The target was a PAS domain S-box protein from Actinomycetes.

Target sequence: MTTSHATAIAELAEHLKPVLEESPDGVYLWLDEQNKVCNQRLAKMFGYDVDEWEAIDDFASTLIADESRAQYVWNYQNHVGRLQYPVTFRFRGKRKDGSTFAAETDMIPLTYRGHVVAYHFVRRVGE

Starting minibinder sequence: MKETIFELAVEYVRKLKEEGDGSEEEIKAAFVKRFSEKGLSARIINHYWPLAVALVEAELEEEAQ

Predicted structure:
Amino acid sequence: MTTSHATAIAELAEHLKPVLEESPDGVYLWLDEQNKVCNQRLAKMFGYDVDEWEAIDDFASTLIADESRAQYVWNYQNHVGRLQYPVTFRFRGKRKDGSTFAAETDMIPLTYRGHVVAYHFVRRVGE
Amino acid sequence: MKETIFELAVEYVRKLKEEGDGSEEEIKAAFVKRFSEKGLSARIINHYWPLAVALVEAELEEEAQ
């Protein structure tokens, strides 16, 4: 039985509600551009409200600074799309106001109800 | 298709809960040891744990209905 993208992400978010609420990191789940969820800490780190962040149409160009974008996308494709093996890496994030910041992410691939989902723990690092 | 790290995590938690032979703390320690042997850091393992537990508990609730 194939669960819709929207149902899958909503179910995952419910299973992870304590993590989303209690983590010291910014946390997000990414299934596709229309189906993603984050905690308040993640949205605030990037200068957004949660609803605004979850509605972003072009994730990579909006949230990842230009100099990090190719690496970020490659790590997603390689680890989440192919290897299904976690990776930790540093990148520059881009805030709503256009400023950038240094961060680290633990990028963790999941499979849930037939969907591949990227599960992230994001933290700011020293500049 | 090969089993992913996530699929193995869920399977191992299911096995440990079905055996019913330890506290939550002992089950988590076994989980951490198992996945450390696969080369994952403690931080990464701790990211998998709460989701794997939540999914197994949801499965067990469905089976009880």
């Amino acid at each position: 039985m194939t669960t819709s993208h929207a149902t899958a992400i909503a179910e995952l978010a419910e299973h992870l509600k304590p993590v989303l609420e209690e983590s010291p990191d910014g946390v997000y789940l990414w299934l596709d551009e229309q189906n993603k969820v984050c905690n308040q800490r993640l949205a605030k780190m990037f200068g957004y409200d949660v609803d605004e962040w979850e509605a972003i149409d072009d994730f990579a160009s909006t949230l990842i600074a230009d100099e990090s974008r190719a690496q970020y996308v490659w790590n997603y494709q390689n680890h989440v799309g192919r290897l299904q093996y976690p990776v930790t890496f540093r990148f520059r994030g881009k805030r709503k106001d256009g400023s950038t910041f240094a961060a680290e992410t633990d990028m963790i691939p999941l499979t849930y109800r037939g969907h591949v989902v990227a599960y992230h723990f994001v933290r700011r690092v020293g500049e | 298709m090969k089993e992913t790290i996530f699929e193995l995590a869920v399977e191992y938690v299911r096995k440990l809960k079905e055996e019913g032979d330890g506290s939550e703390e002992e089950i988590k320690a076994a989980f951490v040891k198992r996945f450390s042997e696969k080369g994952l850091s403690a931080r990464i393992i701790n990211h998998y744990w709460p989701l794997a537990v939540a999914l197994v508990e949801a499965e067990l609730e469905e089976e009880a209905q």

All structures and binding effects described here were predicted by computation, not measured in the laboratory.

The first step, L51T in the binder's third helix, weakened predicted binding. The leucine had lain against target L12, L16 and L110. Threonine kept L16 and reached target Y119 with a hydrogen bond, but lost the other leucines, and binder H47 lost its backbone hydrogen bond to Y119. In this design, the new polar contact apparently did not repay those losses, and the starting sequence was kept.

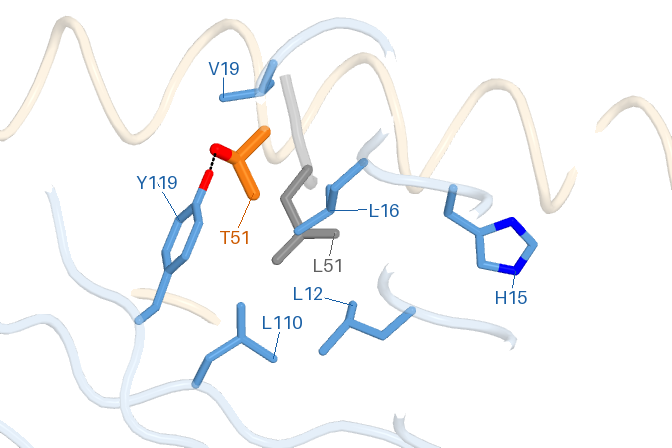
Binder L51T near target L12, L16, L110 and Y119, with the old side chain in gray, the new one in orange and target residues in blue. These views use one predicted model apiece and draw its polar contacts as dashes; the text counts only contacts that most of the models share.

Step 2 combined L40A+I44V, and predicted binding was much weaker. A40, in a binder loop, still met target Y85 and added a backbone hydrogen bond, while V44 in helix 3 kept target P86 and D106 and gained I108. Binder R43, however, lost its salt bridge to target E104 and its contact with R123. Shortening both side chains may have shifted this edge of the interface, though neither mutation could be blamed alone.

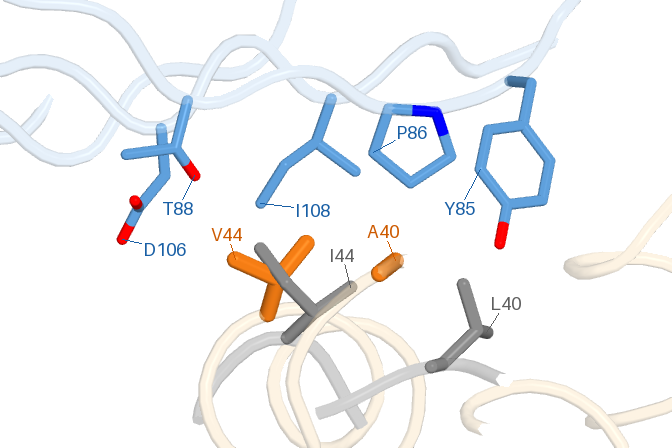
L40A+I44V beside target Y85, P86, D106 and I108.

H47Y+L51T, in step 3, also gave much weaker predicted binding. Binder H47 had hydrogen-bonded to target D106 and rested against I108 and F121. Tyrosine preserved these contacts and added hydrogen bonds to target D25 and R123, but lacked the backbone bond to Y119; T51 behaved as before. The drop exceeded that for L51T alone, suggesting that the larger ring suited this site poorly despite its extra bonds.

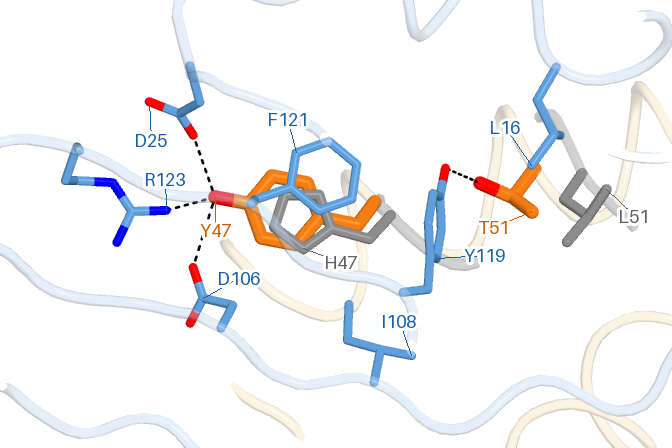
H47Y+L51T among target L16, D25, D106, Y119, F121 and R123.

Step 4 introduced L55Y, which sharply weakened predicted binding. This helix 3 leucine had touched target H15 and Y112, whereas tyrosine kept only Y112. Binder L51 also traded target L12 for Y119, and binder E62 gained a salt bridge to target R113. A bulky aromatic residue probably fitted less well beside the target helix than leucine did.

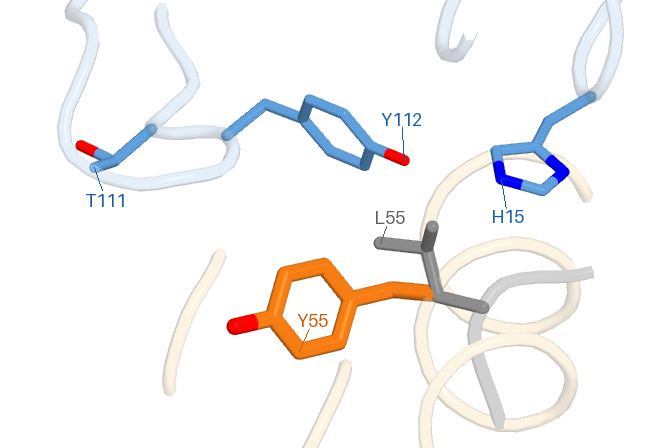
L55Y with target H15, T111 and Y112.

With F6W+R43N in step 5, predicted binding was weaker. In binder helix 1, tryptophan retained the phenylalanine's contacts with target L110 and T111 and added a hydrogen bond to the T111 backbone. In helix 3, the short, neutral N43 offered only a hydrogen bond to target D106, where arginine had formed salt bridges with E104 and D106. Lost charge pairing was a plausible cause, although the mutations were not separated.

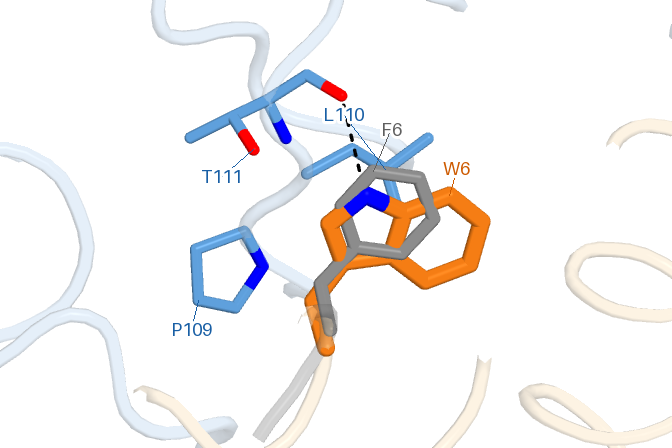
F6W against target P109, L110 and T111.

Step 6, I5Y+R43F, left predicted binding far weaker. The variant could not be placed reliably on the target, so its contacts were unknown. Binder I5 had lain against target Y85, and phenylalanine at position 43 had no charge to offer target E104 and D106. Either change could have contributed.

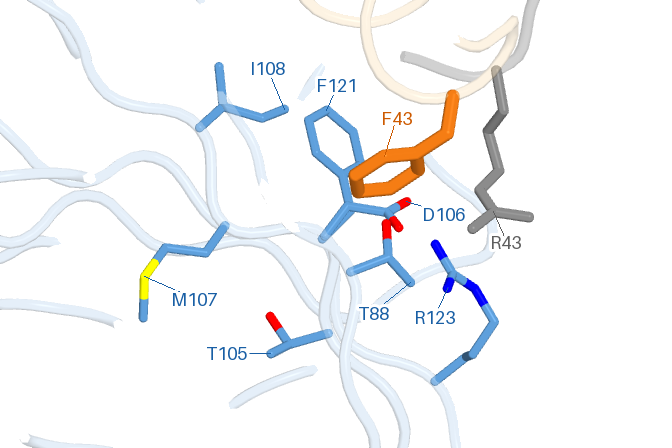
R43F laid onto the earlier design's pose, near target T88, D106, I108, F121 and R123.

Predicted binding was again much weaker for E7Q+R43K in step 7, and the binding arrangement was again uncertain. Binder E7, in helix 1, had only grazed target T111. Lysine preserved the charge at position 43, so arginine's reach and broad hydrogen-bonding head may have mattered too, though an effect of E7Q could not be excluded.

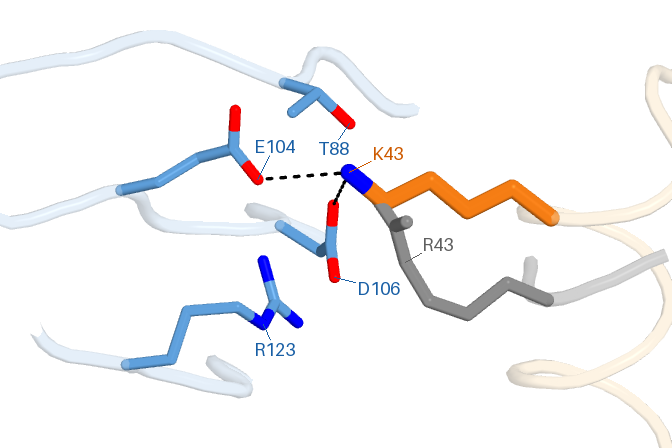
R43K near target T88, E104, D106 and R123.

In step 8, F6H+E61R made predicted binding stronger. Histidine kept the ring contacts with target L110 and T111 and hydrogen-bonded to the T111 backbone, a natural partner for a ring that can donate a hydrogen bond. In helix 3, R61 brushed target H15, where glutamate had had no lasting contact. Binder A58 gained H15 as L55 lost it, L51 exchanged target L12 for Y119, and H47 lost its backbone bond to Y119. The gain could not be divided between the mutations, and both were carried forward in the best design so far.

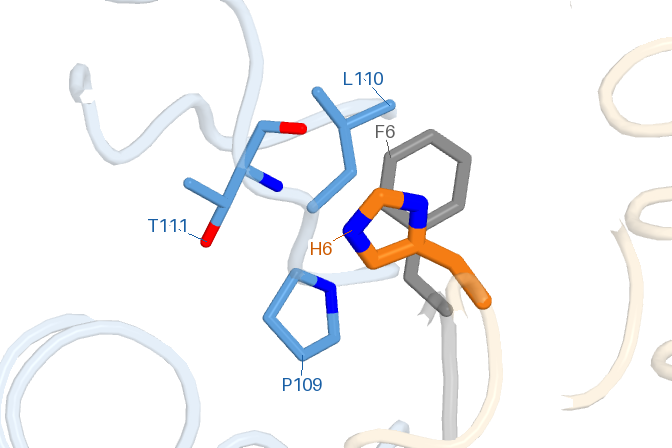
F6H beside target P109, L110 and T111.

Step 9 applied Y48D+R61A to that design, and predicted binding became much weaker, with no dependable model of the complex. Binder Y48, in helix 3, had covered target P86 and I108, while R61 had been marginal. Putting a small, charged aspartate against that nonpolar surface seemed the likelier cause.

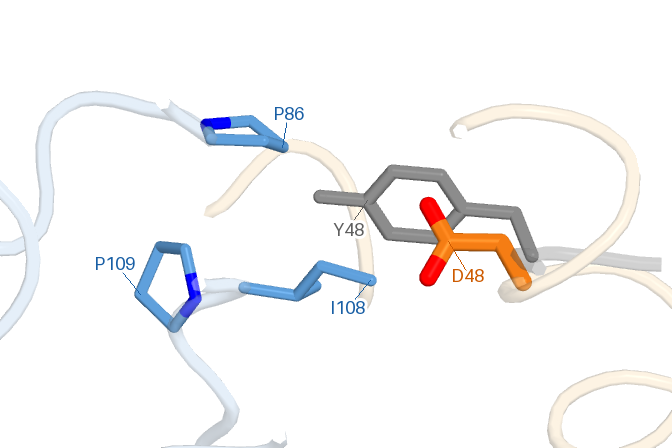
Y48D with target P86, I108 and P109.

L40I+I44L followed in step 10 and weakened predicted binding. Binder I40 lost the leucine's contact with target Y85, while L44 kept target P86 and D106 and added I108. Both mutations preserved size and hydrophobicity, so side-chain shape appeared to matter here, perhaps through the lost Y85 contact.

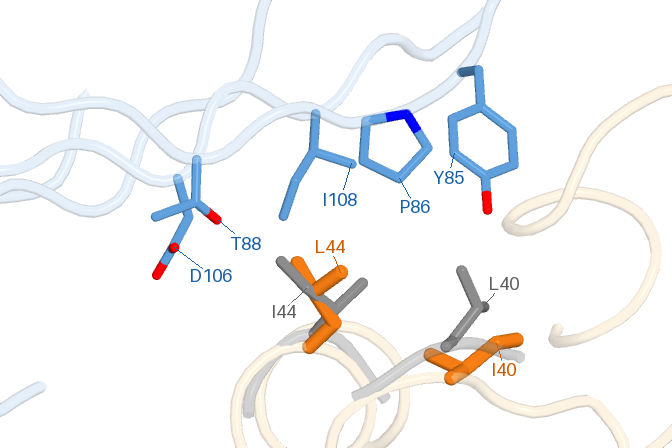
L40I+I44L near target Y85, P86, D106 and I108.

For R43H+A54K in step 11, predicted binding was far weaker. Binder H43 hydrogen-bonded to target D106 and R123 but replaced neither of arginine's salt bridges. K54, in helix 3, kept the alanine's contact with target H15 and extended to P18. The result fitted a preference for arginine at position 43, although the longer lysine might also have been unfavorable.

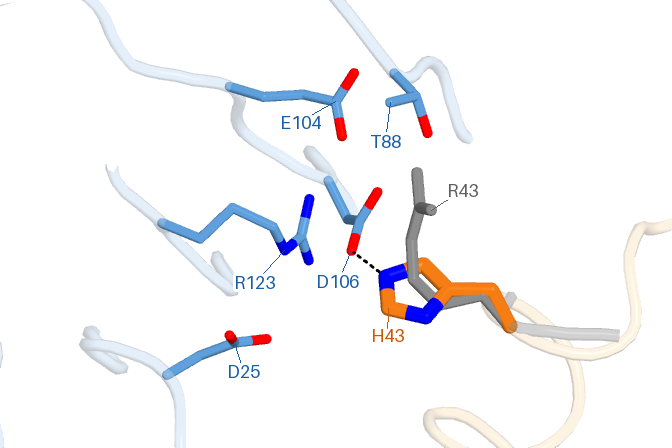
R43H among target D25, E104, D106 and R123.

Step 12 made A58Q+E62D near the end of helix 3, resulting in weaker predicted binding. Binder Q58 touched target H15 as alanine had. E62 had formed a salt bridge with target R113 in the best design so far, and the shorter aspartate made no stable contact. Its reduced reach may have accounted for part of the decline.

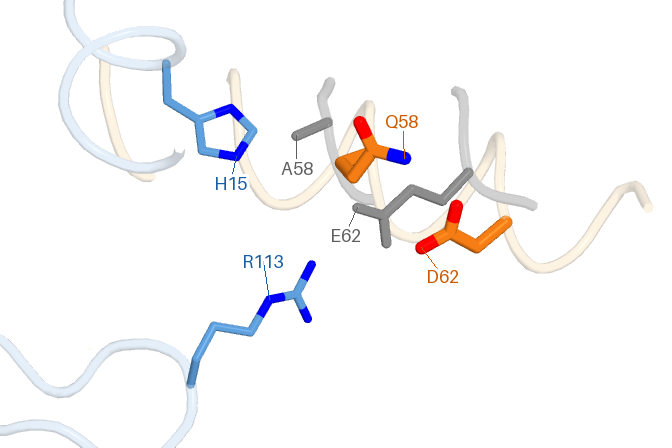
A58Q+E62D beside target H15 and R113.

The single mutation P50E, in step 13, strengthened predicted binding. The binder's proline had rested against target V19, whereas glutamate only skimmed V19 and F121, and binder A54 lost contact with target H15. The contacts did not explain the gain. Proline lacks the backbone hydrogen-bond donor that a regular helix uses, so its removal may have benefited helix 3. P50E joined F6H+E61R in the best design so far.

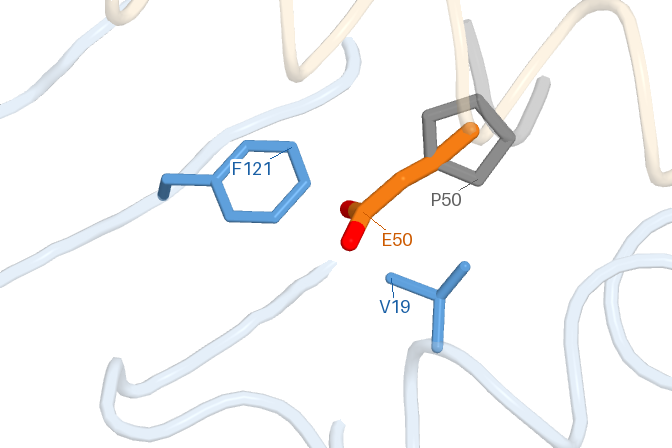
P50E near target V19 and F121.

E11D+I44V, in step 14, left predicted binding essentially unchanged and was not adopted. Binder position 11, in helix 1, made no lasting target contact with either residue. V44 kept target P86 but lost D106. Valine was thus tolerated here, suggesting that the large drop in step 2 involved L40A or the particular combination.

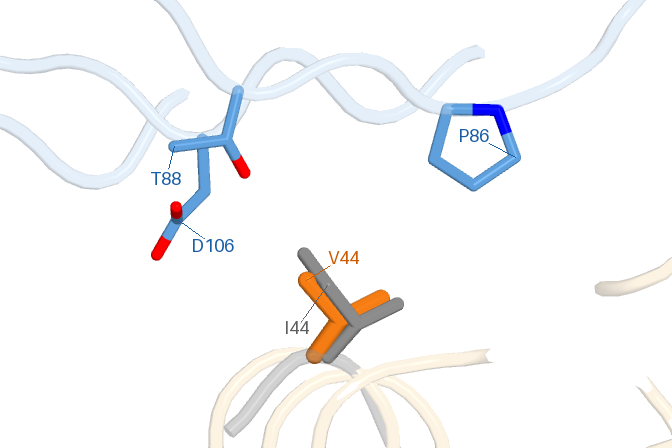
I44V with target P86, T88 and D106.

Step 15 paired the reversion H6F with L51I, and predicted binding was weaker. Binder F6 still met target L110 and T111 but could not form the hydrogen bond to the T111 backbone. I51 kept target Y119 and gained I108, while losing L16 and L110. Either the missing bond or the altered packing could have been responsible.

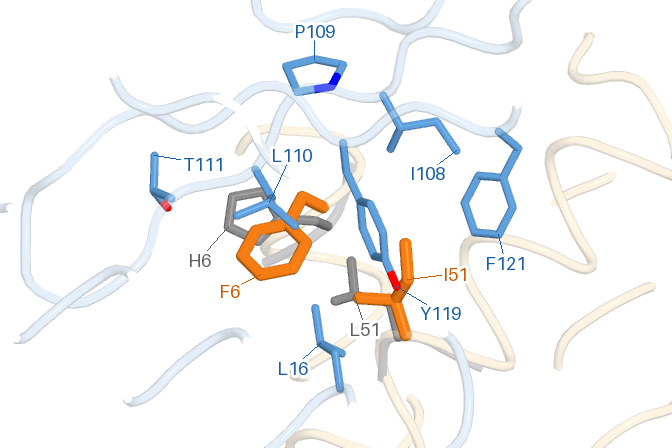
H6F+L51I among target L16, I108, L110, T111 and Y119.

Predicted binding held about level with N46L+L51T in step 16, and the pair was not kept. Binder position 46, in helix 3, had no persistent target contact before or after. T51 lost target L110 but retained L16 and Y119, hydrogen-bonding to the latter, while binder L55 gained L16. The cost of threonine in step 1 therefore seemed to depend on the surrounding sequence.

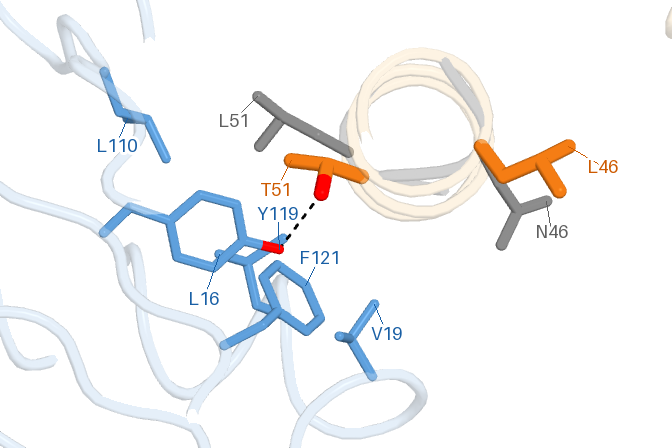
N46L+L51T near target L16, V19, L110, Y119 and F121.

In step 17, E50S made little difference to predicted binding, and glutamate was retained. Serine lightly touched target V19 and Y119, much as glutamate had V19 and F121. Since a small, neutral residue served about as well, the gain in step 13 probably came from removing proline rather than adding charge.

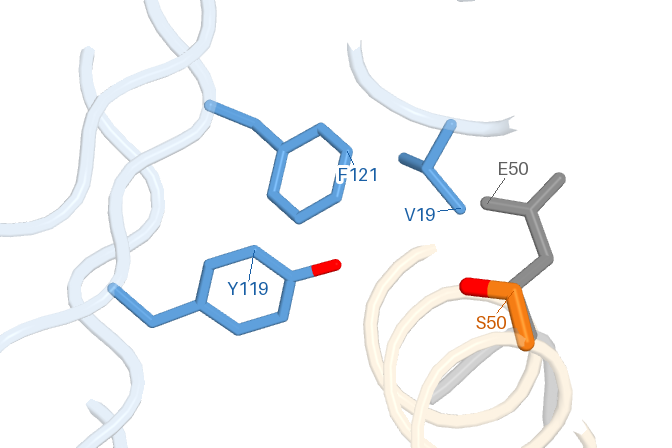
E50S beside target V19, Y119 and F121.

Step 18, R34E+L51T, yielded similar predicted binding and was not carried forward. Binder position 34, in helix 2, made no sustained target contact with either charge. T51 again lost target L110 and hydrogen-bonded to Y119, while binder A54 and L55 gained target L16, possibly compensating. Binder T4 lost target Q84, and H6 lost T111 along with its hydrogen bond, so that bond did not appear indispensable.

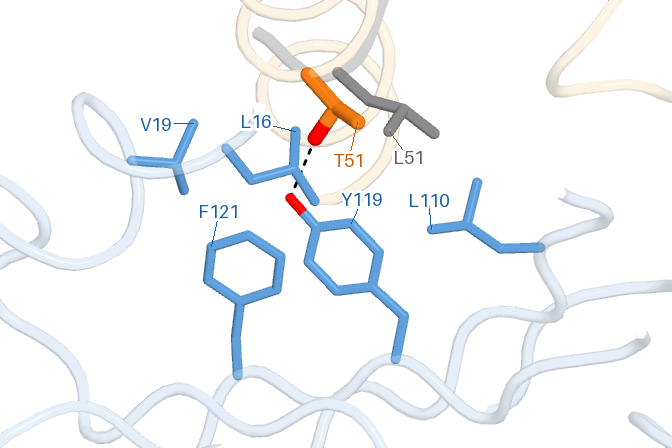
L51T with target L16, V19, L110, Y119 and F121.

The best design overall was F6H+P50E+E61R, with a confidently modelled interface and stronger predicted binding than the starting minibinder.

Final sequence: MKETIHELAVEYVRKLKEEGDGSEEEIKAAFVKRFSEKGLSARIINHYWELAVALVEAELREEAQ

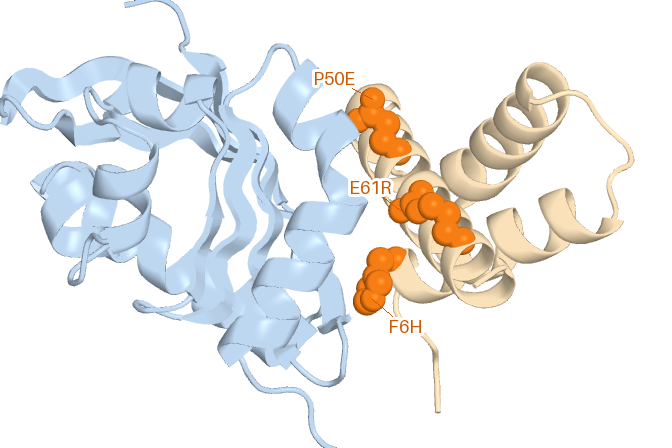
The whole final complex, with the target in pale blue, the binder in pale orange and side chains that differ from the start as orange spheres.

The predictions favored a binder whose third helix supplied most of the interface: arginine at 43 for target E104 and D106, histidine at 47 for D106, I108 and F121, and tyrosine at 48 over P86 and I108. They also favored isoleucine or valine at binder position 44 against target P86, leucine at 51 against L16, L110 and Y119, and leucine at 55 beside H15, with A58 nearby. Threonine at 51 was tolerated only in the later designs. Outside that helix, binder I5 and L40 covered target Y85, and H6, introduced together with R61, provided both a ring and a hydrogen bond at target L110 and T111.

The clearest residues for the binder to avoid were proline at 50, where glutamate or serine did better, and tyrosine at 55. The predictions also disfavored replacing R43 or L40, enlarging H47 to tyrosine and putting aspartate at 48 or 62, although each of these was tested only alongside another mutation. Extra hydrogen bonds were no guarantee of stronger predicted binding, which seemed to depend more on preserving side-chain fit and the salt bridges to the target's acidic strand residues.